# Fitting an antibody to the strands and loops of a UPF0311 protein

Acidic and basic side chains are costly to bury without partners, while small nonpolar residues offer little to grip. An antibody Fv faced both at its site on the UPF0311 protein HNR25_004484 from Actinomycetes. All structures and binding effects described here were computed, and would need confirmation by experiment.

Target sequence: MPLTLEYAFTVTVELGEPREVGTTYAGFRRVIPIAGGTVDGPALTGEVLPGGADWNLVRPDGAVHVWARYEIRSADGAVITVVNEGLADPAGPPGGGAARACPTHPVFEVPEGGPTWLNTAFFAGRLSLPTEPGDPVAVDVHRILAQ

Starting Fv: VH: DVQLQESGPSLVKPSQTLSLTCSVTGDSSRGKLRSWIRKFPGNRLEYMGFVTQTGDTYYNPSLKSRISITRDTSKNQYYLDLNSVTTEDTATYYCANMPGDYWGQGTLVTVSA VL: DIVLTQSPATLSVTPGNSVSLSCRASQSVYSLLHWYQQKSHESPRLLIKYAKILASGIPSRFSGSGSGTDFTLSINSVETEDFGMYFCQQHYTPHGTFGGGTKLEIK

Predicted complex (target, then binder):
Amino acid sequence: MPLTLEYAFTVTVELGEPREVGTTYAGFRRVIPIAGGTVDGPALTGEVLPGGADWNLVRPDGAVHVWARYEIRSADGAVITVVNEGLADPAGPPGGGAARACPTHPVFEVPEGGPTWLNTAFFAGRLSLPTEPGDPVAVDVHRILAQ
Amino acid sequence: DVQLQESGPSLVKPSQTLSLTCSVTGDSSRGKLRSWIRKFPGNRLEYMGFVTQTGDTYYNPSLKSRISITRDTSKNQYYLDLNSVTTEDTATYYCANMPGDYWGQGTLVTVSA
Amino acid sequence: DIVLTQSPATLSVTPGNSVSLSCRASQSVYSLLHWYQQKSHESPRLLIKYAKILASGIPSRFSGSGSGTDFTLSINSVETEDFGMYFCQQHYTPHGTFGGGTKLEIK
């Protein structure tokens, strides 16, 4: 049986001005602040809280590593910690051009009294850049089912 | 204030495509998901499907061979196409947010020869 | 598909009394259950989201409880404006499903 994906919700993430570290032993480092956003979907609604960031890395092999840590607040008021890790293929899409999306694995830590089912489900994400400049980045979150 | 309004024909012949438009005003958020829901005679509600802000679509399995939901973000409009209709598709059709905090007024579509 | 069974089908009540409406799911939907009111010739109105959260603009006499498979909508001191149809909806699956409804009518 192949793994299946079941759509849960989309996190829209508003980004702030990148802080460039530059070239390090690990690659080209930048820290991209998270300024806010929304959560919308059948399984969760809420808002993205400001204060987190993506510790973004362009690796020496050209892959772009995304590692974001931030909080969301669900509609019931729970504050949920998110770590979202992803990797963009250095080859880009067939036929050239820059990658517009990459796969991620978001992990949630939900307090008692909140939507705790997020603590025991396993997720895949699709991080995509907006089609218009200035629009937020989207992460389409899916539950992974091993049925 | 957010307003949703359905528009389209009130009468469709069997085997044709039912096409409806949902126009949204007062909602500038691109993160809102838009749903189509219908109410049959006898007060039964059926969730038809939705489109995400990124354009991905999720359909009721009972309709998936016949349904298409699309969007035009420049017009803030959302569309329902239901192919090969029969008299069993006669219903009041609604567009709504997810979760459904705002609904259109609904439009009755009758499928009849 | 997840089946939602609402009971009773019809509930007659004298204004001022309190009532409870039941919704049972065929499998766990966690807290991903919503309640709507629909009056004659009107669109549905969201009352309760995520089992327990009162929707904006809804009077505090409405409340929701439950999780998993058993859910309850409670109306304290029913008012004449509350008569109509009540539906539950699960959205644990992307194509949410609705219950068959409970008609609340004047006794």
């Amino acid at each position: 049986m192949p793994l299946t994906l079941e759509y849960a919700f989309t996190v829209t993430v508003e980004l702030g001005e990148p802080r460039e570290v530059g070239t390090t032993y690990a690659g080209f480092r930048r820290v991209i602040p998270i300024a806010g956003g929304t959560v919308d979907g059948p399984a969760l609604t809420g808002e993205v809280l400001p204060g987190g960031a993506d510790w973004n890395l362009v690796r020496p092999d050209g892959a772009v590593h995304v590692w974001a840590r931030y909080e969301i607040r669900s509609a019931d008021g729970a504050v949920i910690t998110v770590v979202n890790e992803g990797l963009a293929d250095p080859a880009g899409p067939p036929g050239g051009g820059a990658a517009r999306a990459c796969p991620t694995h978001p992990v949630f830590e939900v307090p008692e009294g909140g939507p705790t089912w997020l603590n025991t489900a396993f997720f895949a994400g699709r991080l995509s850049l907006p089609t218009e400049p200035g629009d937020p980045v989207a992460v389409d979150v899916h539950r992974i089912l091993a049925q | 204030d957010v307003q949703l309004q359905e528009s389209g024909p009130s009468l469709v012949k069997p085997s044709q495509t039912l096409s409806l438009t949902c126009s949204v005003t007062g909602d500038s958020s691109r993160g809102k998901l838009r749903s189509w829901i219908r109410k049959f005679p006898g007060n039964r509600l059926e969730y038809m499907g939705f489109v995400t802000q990124t354009g991905d679509t999720y359909y009721n399995p009972s309709l998936k061979s016949r349904i298409s939901i699309t969007r035009d973000t420049s017009k803030n409009q959302y569309y329902l196409d239901l192919n090969s209709v029969t008299t069993e598709d006669t219903a009041t059709y609604y567009c709504a947010n997810m979760p459904g905090d705002y609904w259109g007024q609904g439009t009755l579509v009758t499928v009849s020869a | 598909d997840i089946v939602l069974t609402q009971s009773p089908a019809t509930l007659s009540v004298t204004p001022g009394n309190s009532v409870s409406l039941s919704c049972r799911a065929s499998q766990s939907v966690y807290s991903l259950l919503h309640w709507y009111q629909q009056k004659s010739h009107e669109s549905p109105r969201l009352l309760i989201k995520y089992a327990k959260i009162l929707a904006s603009g809804i009077p505090s006499r409405f409340s929701g409880s439950g999780s998993g498979t058993d859910f309850t909508l409670s109306i304290n001191s029913v008012e004449t404006e509350d008569f109509g149809m009540y539906f539950c909806q699960q959205h644990y699956t992307p194509h949410g499903t609705f219950g068959g409804g409970t008609k609340l009518e004047i006794k």

The prefixes H: and L: mark the antibody's heavy and light chains, and unprefixed residues belong to the target. Numbering runs sequentially along each chain, not by an antibody scheme.

In the starting model, the heavy chain covered strand residues including Y7, D40, R126 and D140. The light chain reached the loops around T45 and A75 and the helical W117. Each round made substitutions in the template, meaning the best design so far.

## The aromatic residues around Y7 and the G41–T45 loop

In round 1, H:Y58R+L:Y50T was predicted to be strongly detrimental to binding. H:Y58 had rested against Y7, while L:Y50 had touched A75 and hydrogen-bonded to the side chain and backbone of T45. The variant could not be placed reliably, perhaps because neither replacement supplied a flat ring.

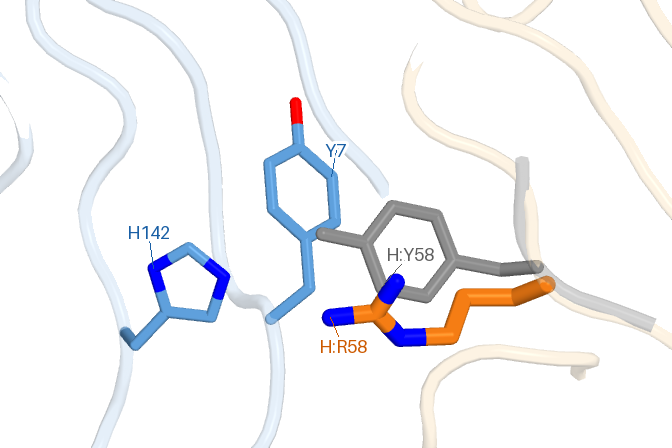
H:Y58R overlaid on the template's pose near Y7 and H142, with the old side chain gray, the new one orange and target residues blue. In every panel, a dashed line is a polar contact in that particular model; the text goes by what most predictions agree on, which may be fewer bonds.

Round 2 tried H:F50Y+L:Y92H, and the computed consequence for complex formation was a large loss. H:F50 had lain against Y7 and P42, and L:Y92 against R143. Both rings became more polar, but no dependable pose emerged to show which change mattered.

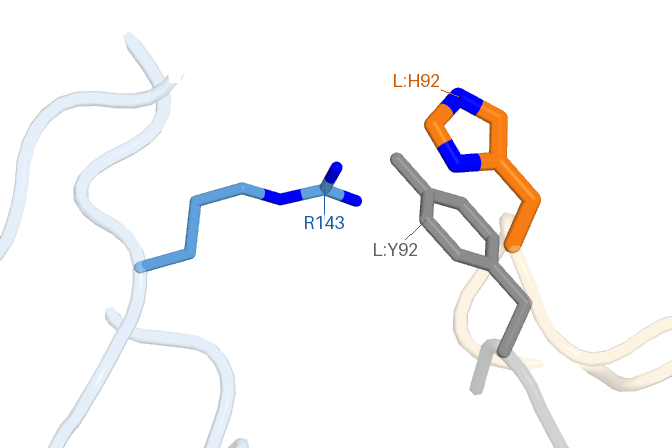
L:Y92H beside the target's R143.

Round 3's L:Y50F+L:T93Y variant was modelled as a weaker binder. The phenylalanine contacted A43, L44 and T45 but lacked the hydrogen bonds to T45, while L:Y93 leaned on E6, which threonine had only grazed. The missing hydroxyl plausibly cost more than the added contact repaid.

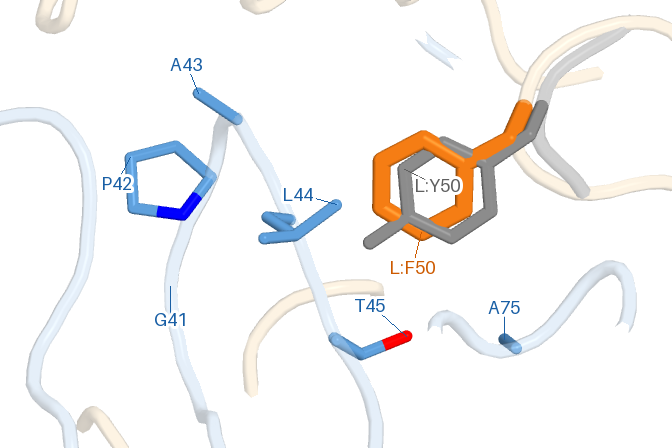
L:Y50F with the G41–T45 loop and A75.

Placed in the template in round 4, H:R30Y+L:T93Y shifted predicted binding sharply for the worse. Tyrosine could not reproduce the salt bridge from H:R30 to D135. That was a possible cause, though the pose was uncertain and L:T93Y may have contributed.

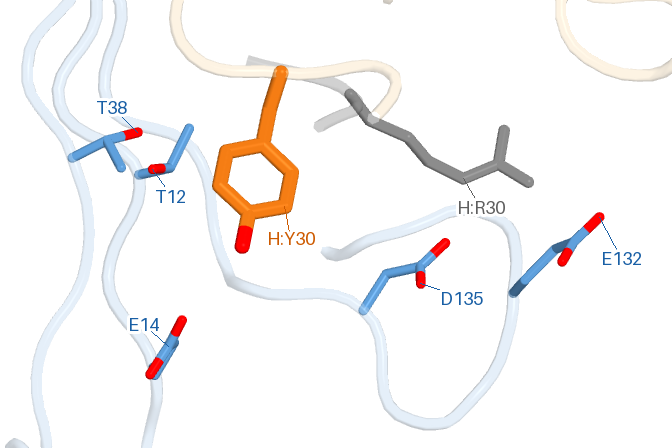
H:R30Y overlaid on the template's pose near E14, E132 and D135.

Round 5 evaluated H:F50Y+L:Y50R, and the computed call was unfavorable. H:Y50 only brushed E6 and Y7, giving up the close fit against Y7 and P42. L:R50 contacted A43 and kept a hydrogen bond to T45, though not to its backbone. The pose shifted: H:R30 paired with D140, H:D56 bonded to H142 and H:L33 moved from D40 to P42, while H:T54 lost its bond to D140. The new polar contacts apparently did not compensate.

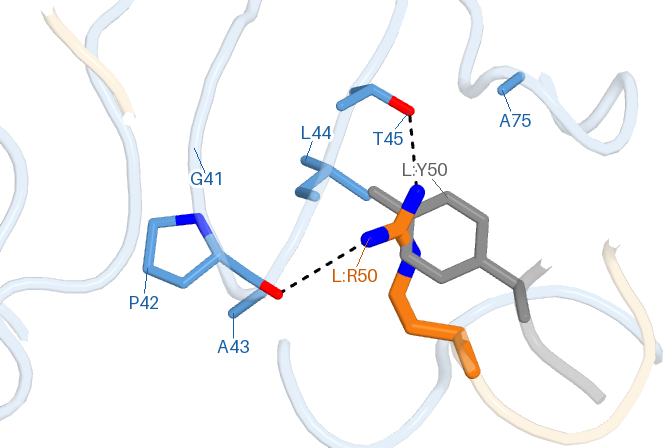
L:Y50R with the G41–T45 loop and A75.

For predicted binding, round 6's H:G31A+H:F50Y was highly detrimental. H:G31 had skimmed T12 and D40. A methyl group there, or a hydroxyl beside Y7 and P42, might have crowded the interface, but there was no trustworthy pose to check.

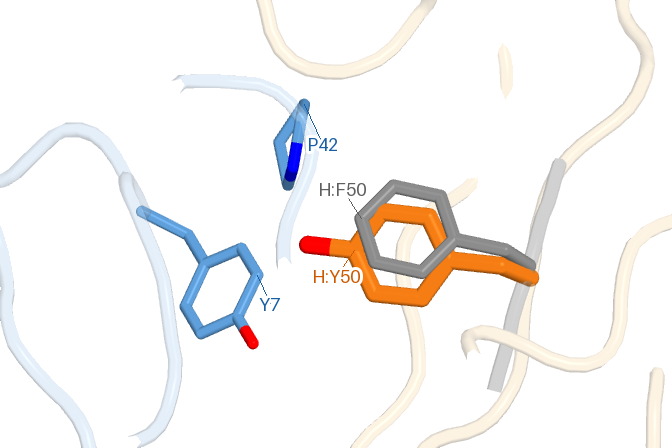
H:F50Y overlaid on the template's pose beside Y7 and P42.

Round 7 introduced H:G31I+L:P94R, with a large computed loss in complex formation. L:P94 had sat against E6, and the new contacts were unresolved. Glycine permits unusual backbone angles and proline restricts them, so either substitution could have reshaped a loop.

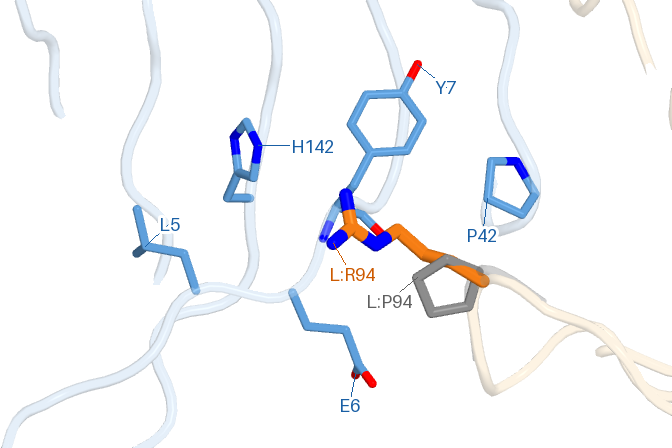
L:P94R overlaid on the template's pose near E6, Y7 and P42.

The H:F50Y+L:L32Y variant of round 8 appeared in modelling to be a far weaker binder, with no settled placement. L:L32 had fitted against A43 and W117, where tyrosine may have been too bulky. However, H:F50Y had accompanied other losses and remained a suspect.

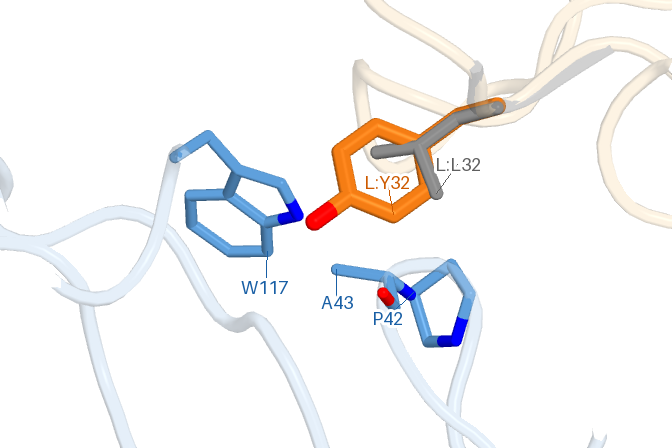
L:L32Y overlaid on the template's pose near P42, A43 and W117.

## The heavy-chain loops over the strands

In round 9, H:F50W+H:T54A shifted predicted binding unfavorably. Tryptophan enlarged the ring that had met Y7 and P42, and alanine removed the hydroxyl that had bonded to D140. Either could have hurt, and the pose was too uncertain to separate them.

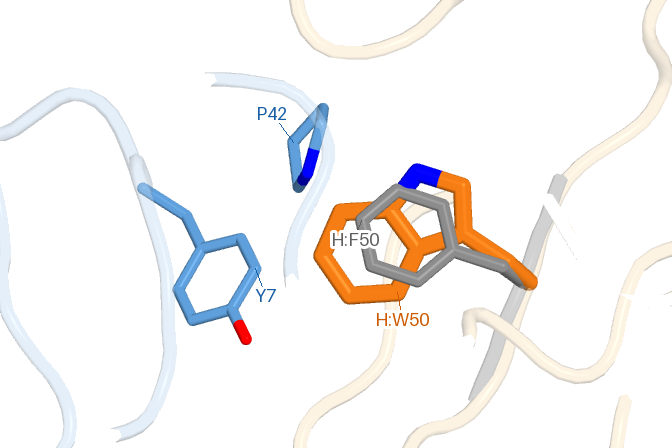
H:F50W overlaid on the template's pose beside Y7 and P42.

Round 10 assessed H:G31K+H:Y58G, and the prediction was strongly unfavorable. Lysine brought positive charge to a position near D40, but no credible pose supported a salt bridge. Glycine meanwhile removed the whole H:Y58 side chain, probably weakening the hold on Y7.

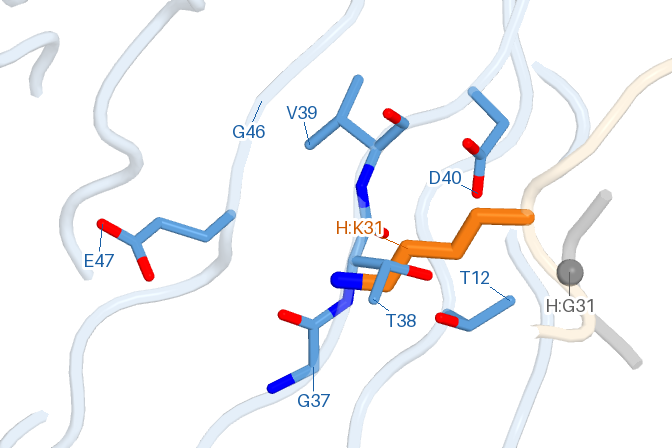
H:G31K overlaid on the template's pose near T12, D40 and E47.

In round 11, H:T54Y+H:Y58S was very detrimental to modelled binding. A large ring replaced the small hydrogen-bond partner of D140, and serine replaced a ring beside Y7. The geometry was unresolved, but an aromatic at one position seemingly could not stand in for one lost at the other.

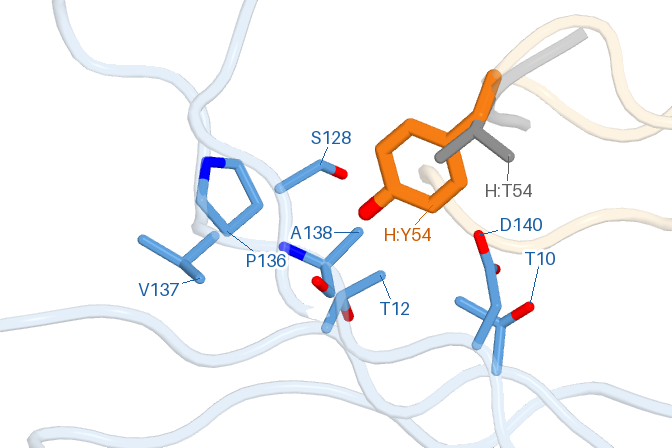
H:T54Y overlaid on the template's pose near S128, A138 and D140.

Round 12's H:T54G+L:Y30I made little difference to computed complex formation, and the template was kept. Glycine gave up the bond to D140, while isoleucine preserved contact with W117. Contacts from H:L33 to Y7 and L:P94 to E6 also disappeared. Unless opposing effects cancelled, neither the H:T54 hydroxyl nor the L:Y30 ring seemed essential.

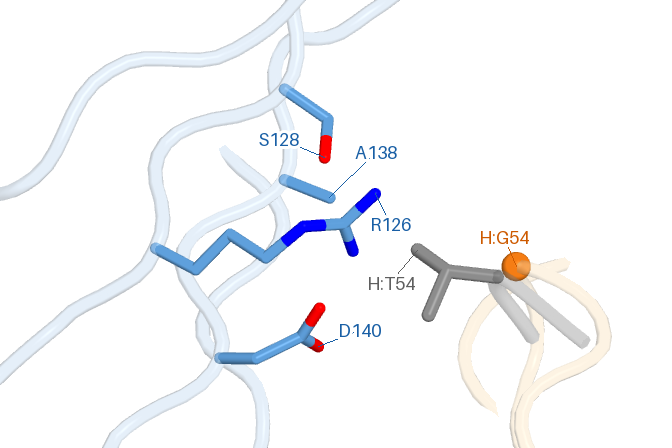
H:T54G with R126, S128, A138 and D140.

Round 13's H:L33R+H:F50V variant was predicted to bind much more weakly and found no convincing pose. H:L33 had contacted Y7 and D40. Although arginine could in principle pair with D40, adding charge while removing the H:F50 ring probably disrupted the nonpolar cover over Y7.

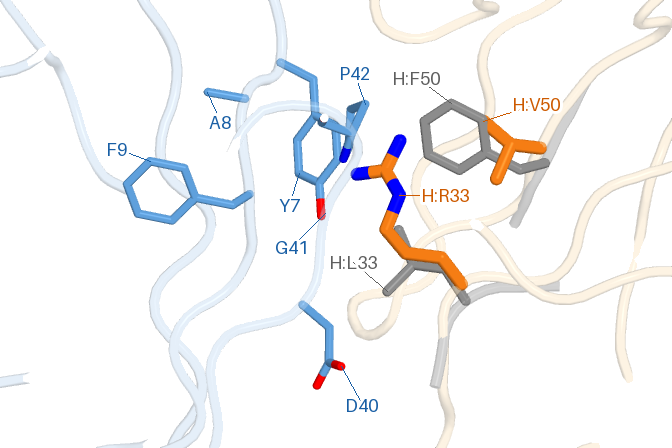
H:L33R+H:F50V overlaid on the template's pose near Y7, D40 and P42.

## The W117 flank and the surface around D40

In round 14, L:S31N+L:Y92F shifted predicted binding favorably, and the variant became the template. Neither L:S31 nor L:N31 touched the target consistently, and phenylalanine lay against R143 as tyrosine had. The ring therefore seemed sufficient without its hydroxyl, but these contacts did not explain the gain.

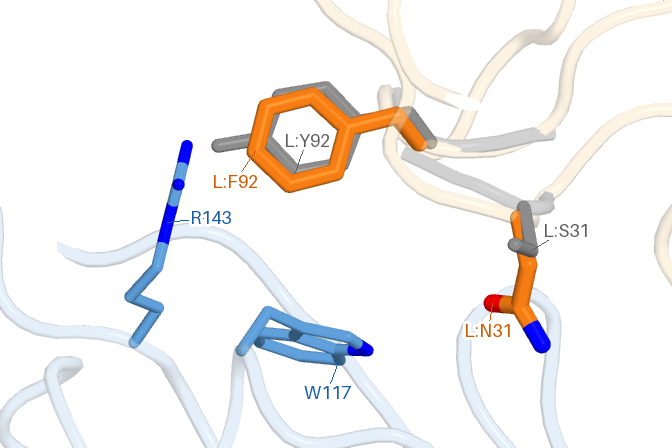
L:S31N+L:Y92F with W117 and R143.

Round 15 tested H:L33Y+H:Y58V, and the computed verdict was unfavorable. H:Y33 left Y7 to lie along D40, G41 and P42, bonding to D40 through its own backbone. Valine scarcely reached Y7 and lost the hydrogen bond that H:Y58 made to H142 in this template. The H:K32 salt bridge to D40 and the H:M98 contact with P42 also vanished, so wider loop coverage apparently came at too high a price.

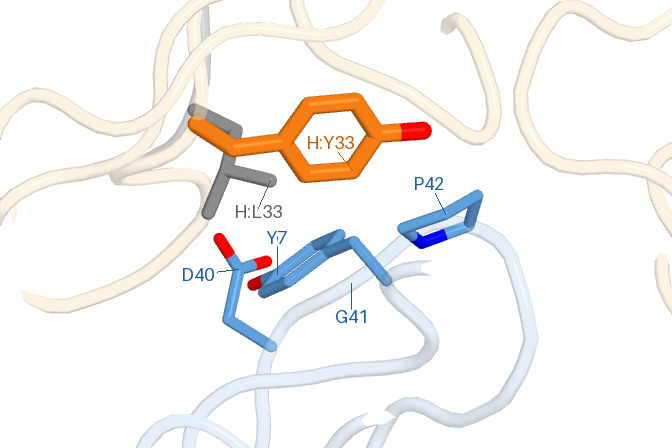
H:L33Y with Y7, D40, G41 and P42.

In round 16, H:Q53I+L:L32V was greatly beneficial to predicted binding, and both substitutions were carried forward. Glutamine had contacted T10, whereas isoleucine settled against T12, perhaps suiting the threonine's methyl group. Valine kept the contact with A43, and its smaller size may have let the loop seat better, since L:Y50 gained contact with L44 and a bond to the T45 backbone. Although H:K32 lost its D40 salt bridge and H:L33 left Y7, the pair came out ahead, with neither substitution separately creditable.

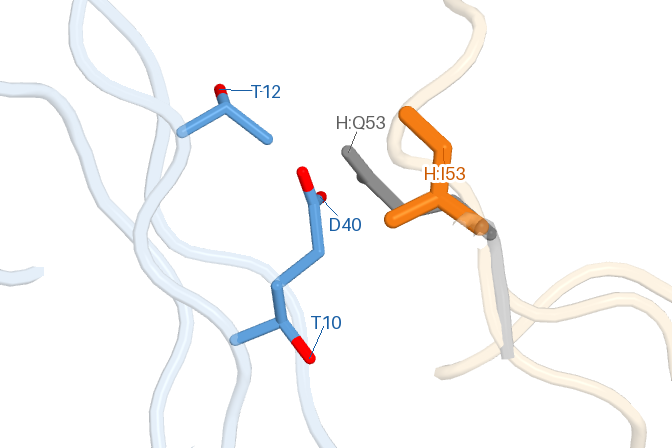
H:Q53I with T10, T12 and D40.

Round 17 brought H:P99A+L:Y30E, with a computed gain in complex formation, and both were kept. Proline had grazed T45, and alanine lightly touched D40 as well. Glutamate lay against W117 as tyrosine had. Elsewhere, H:R30 gained a salt bridge to D135, the H:L33 backbone bonded to D40 and H:T54 bonded to R126, while H:L33 lost G41 and L:I53 lost A75. The benefit may thus have been indirect, through small adjustments across the interface.

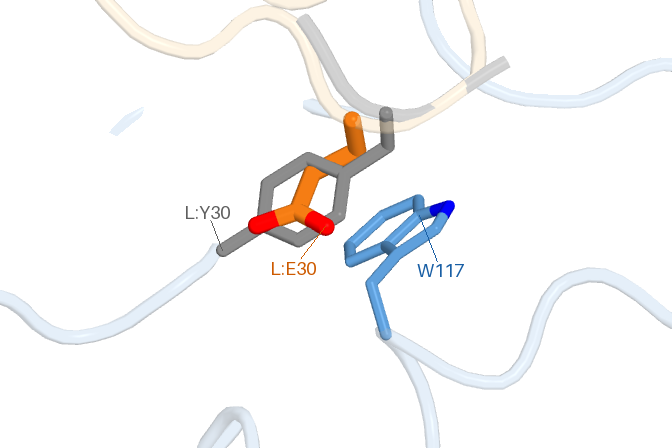
L:Y30E beside the target's W117.

## The interface as a whole

The round 17 design was the best overall, with a confidently modelled interface and far better predicted binding than the start. It carried H:Q53I+H:P99A+L:Y30E+L:S31N+L:L32V+L:Y92F.

Final Fv: VH: DVQLQESGPSLVKPSQTLSLTCSVTGDSSRGKLRSWIRKFPGNRLEYMGFVTITGDTYYNPSLKSRISITRDTSKNQYYLDLNSVTTEDTATYYCANMAGDYWGQGTLVTVSA VL: DIVLTQSPATLSVTPGNSVSLSCRASQSVENVLHWYQQKSHESPRLLIKYAKILASGIPSRFSGSGSGTDFTLSINSVETEDFGMYFCQQHFTPHGTFGGGTKLEIK

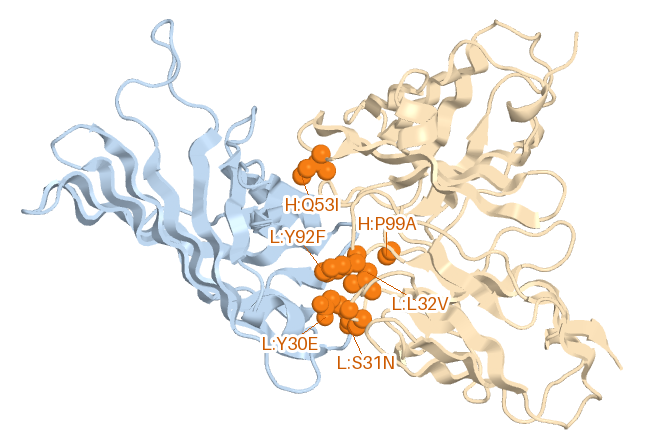
The whole final complex, with the target pale blue, the binder pale orange and side chains that differ from the start as orange spheres.

The predictions favored an aromatic core: H:F50 against Y7 and P42, H:Y58 against Y7 with a bond to H142, and L:Y50 bonded to T45. Around it, the best model retained nonpolar H:L33 and H:M98 by D40, and salt bridges from H:R30 to D135 and H:D56 to R126. At the edges, the predictions favored branched nonpolar side chains, with H:I53 over T10, T12 and A138 and a compact L:V32 at A43, along with a plain ring, L:F92, against W117 and R143. Light-chain position 30 was more permissive, meeting W117 as tyrosine, isoleucine or glutamate.

Because substitutions came in pairs, each single-position preference remained an inference. Still, every variant that altered H:F50, H:Y58 or L:Y50, or enlarged H:G31 or H:L33, was predicted to bind worse. The predictions favored leaving those residues alone, down to the presence or absence of a hydroxyl, and adjusting the fit around them.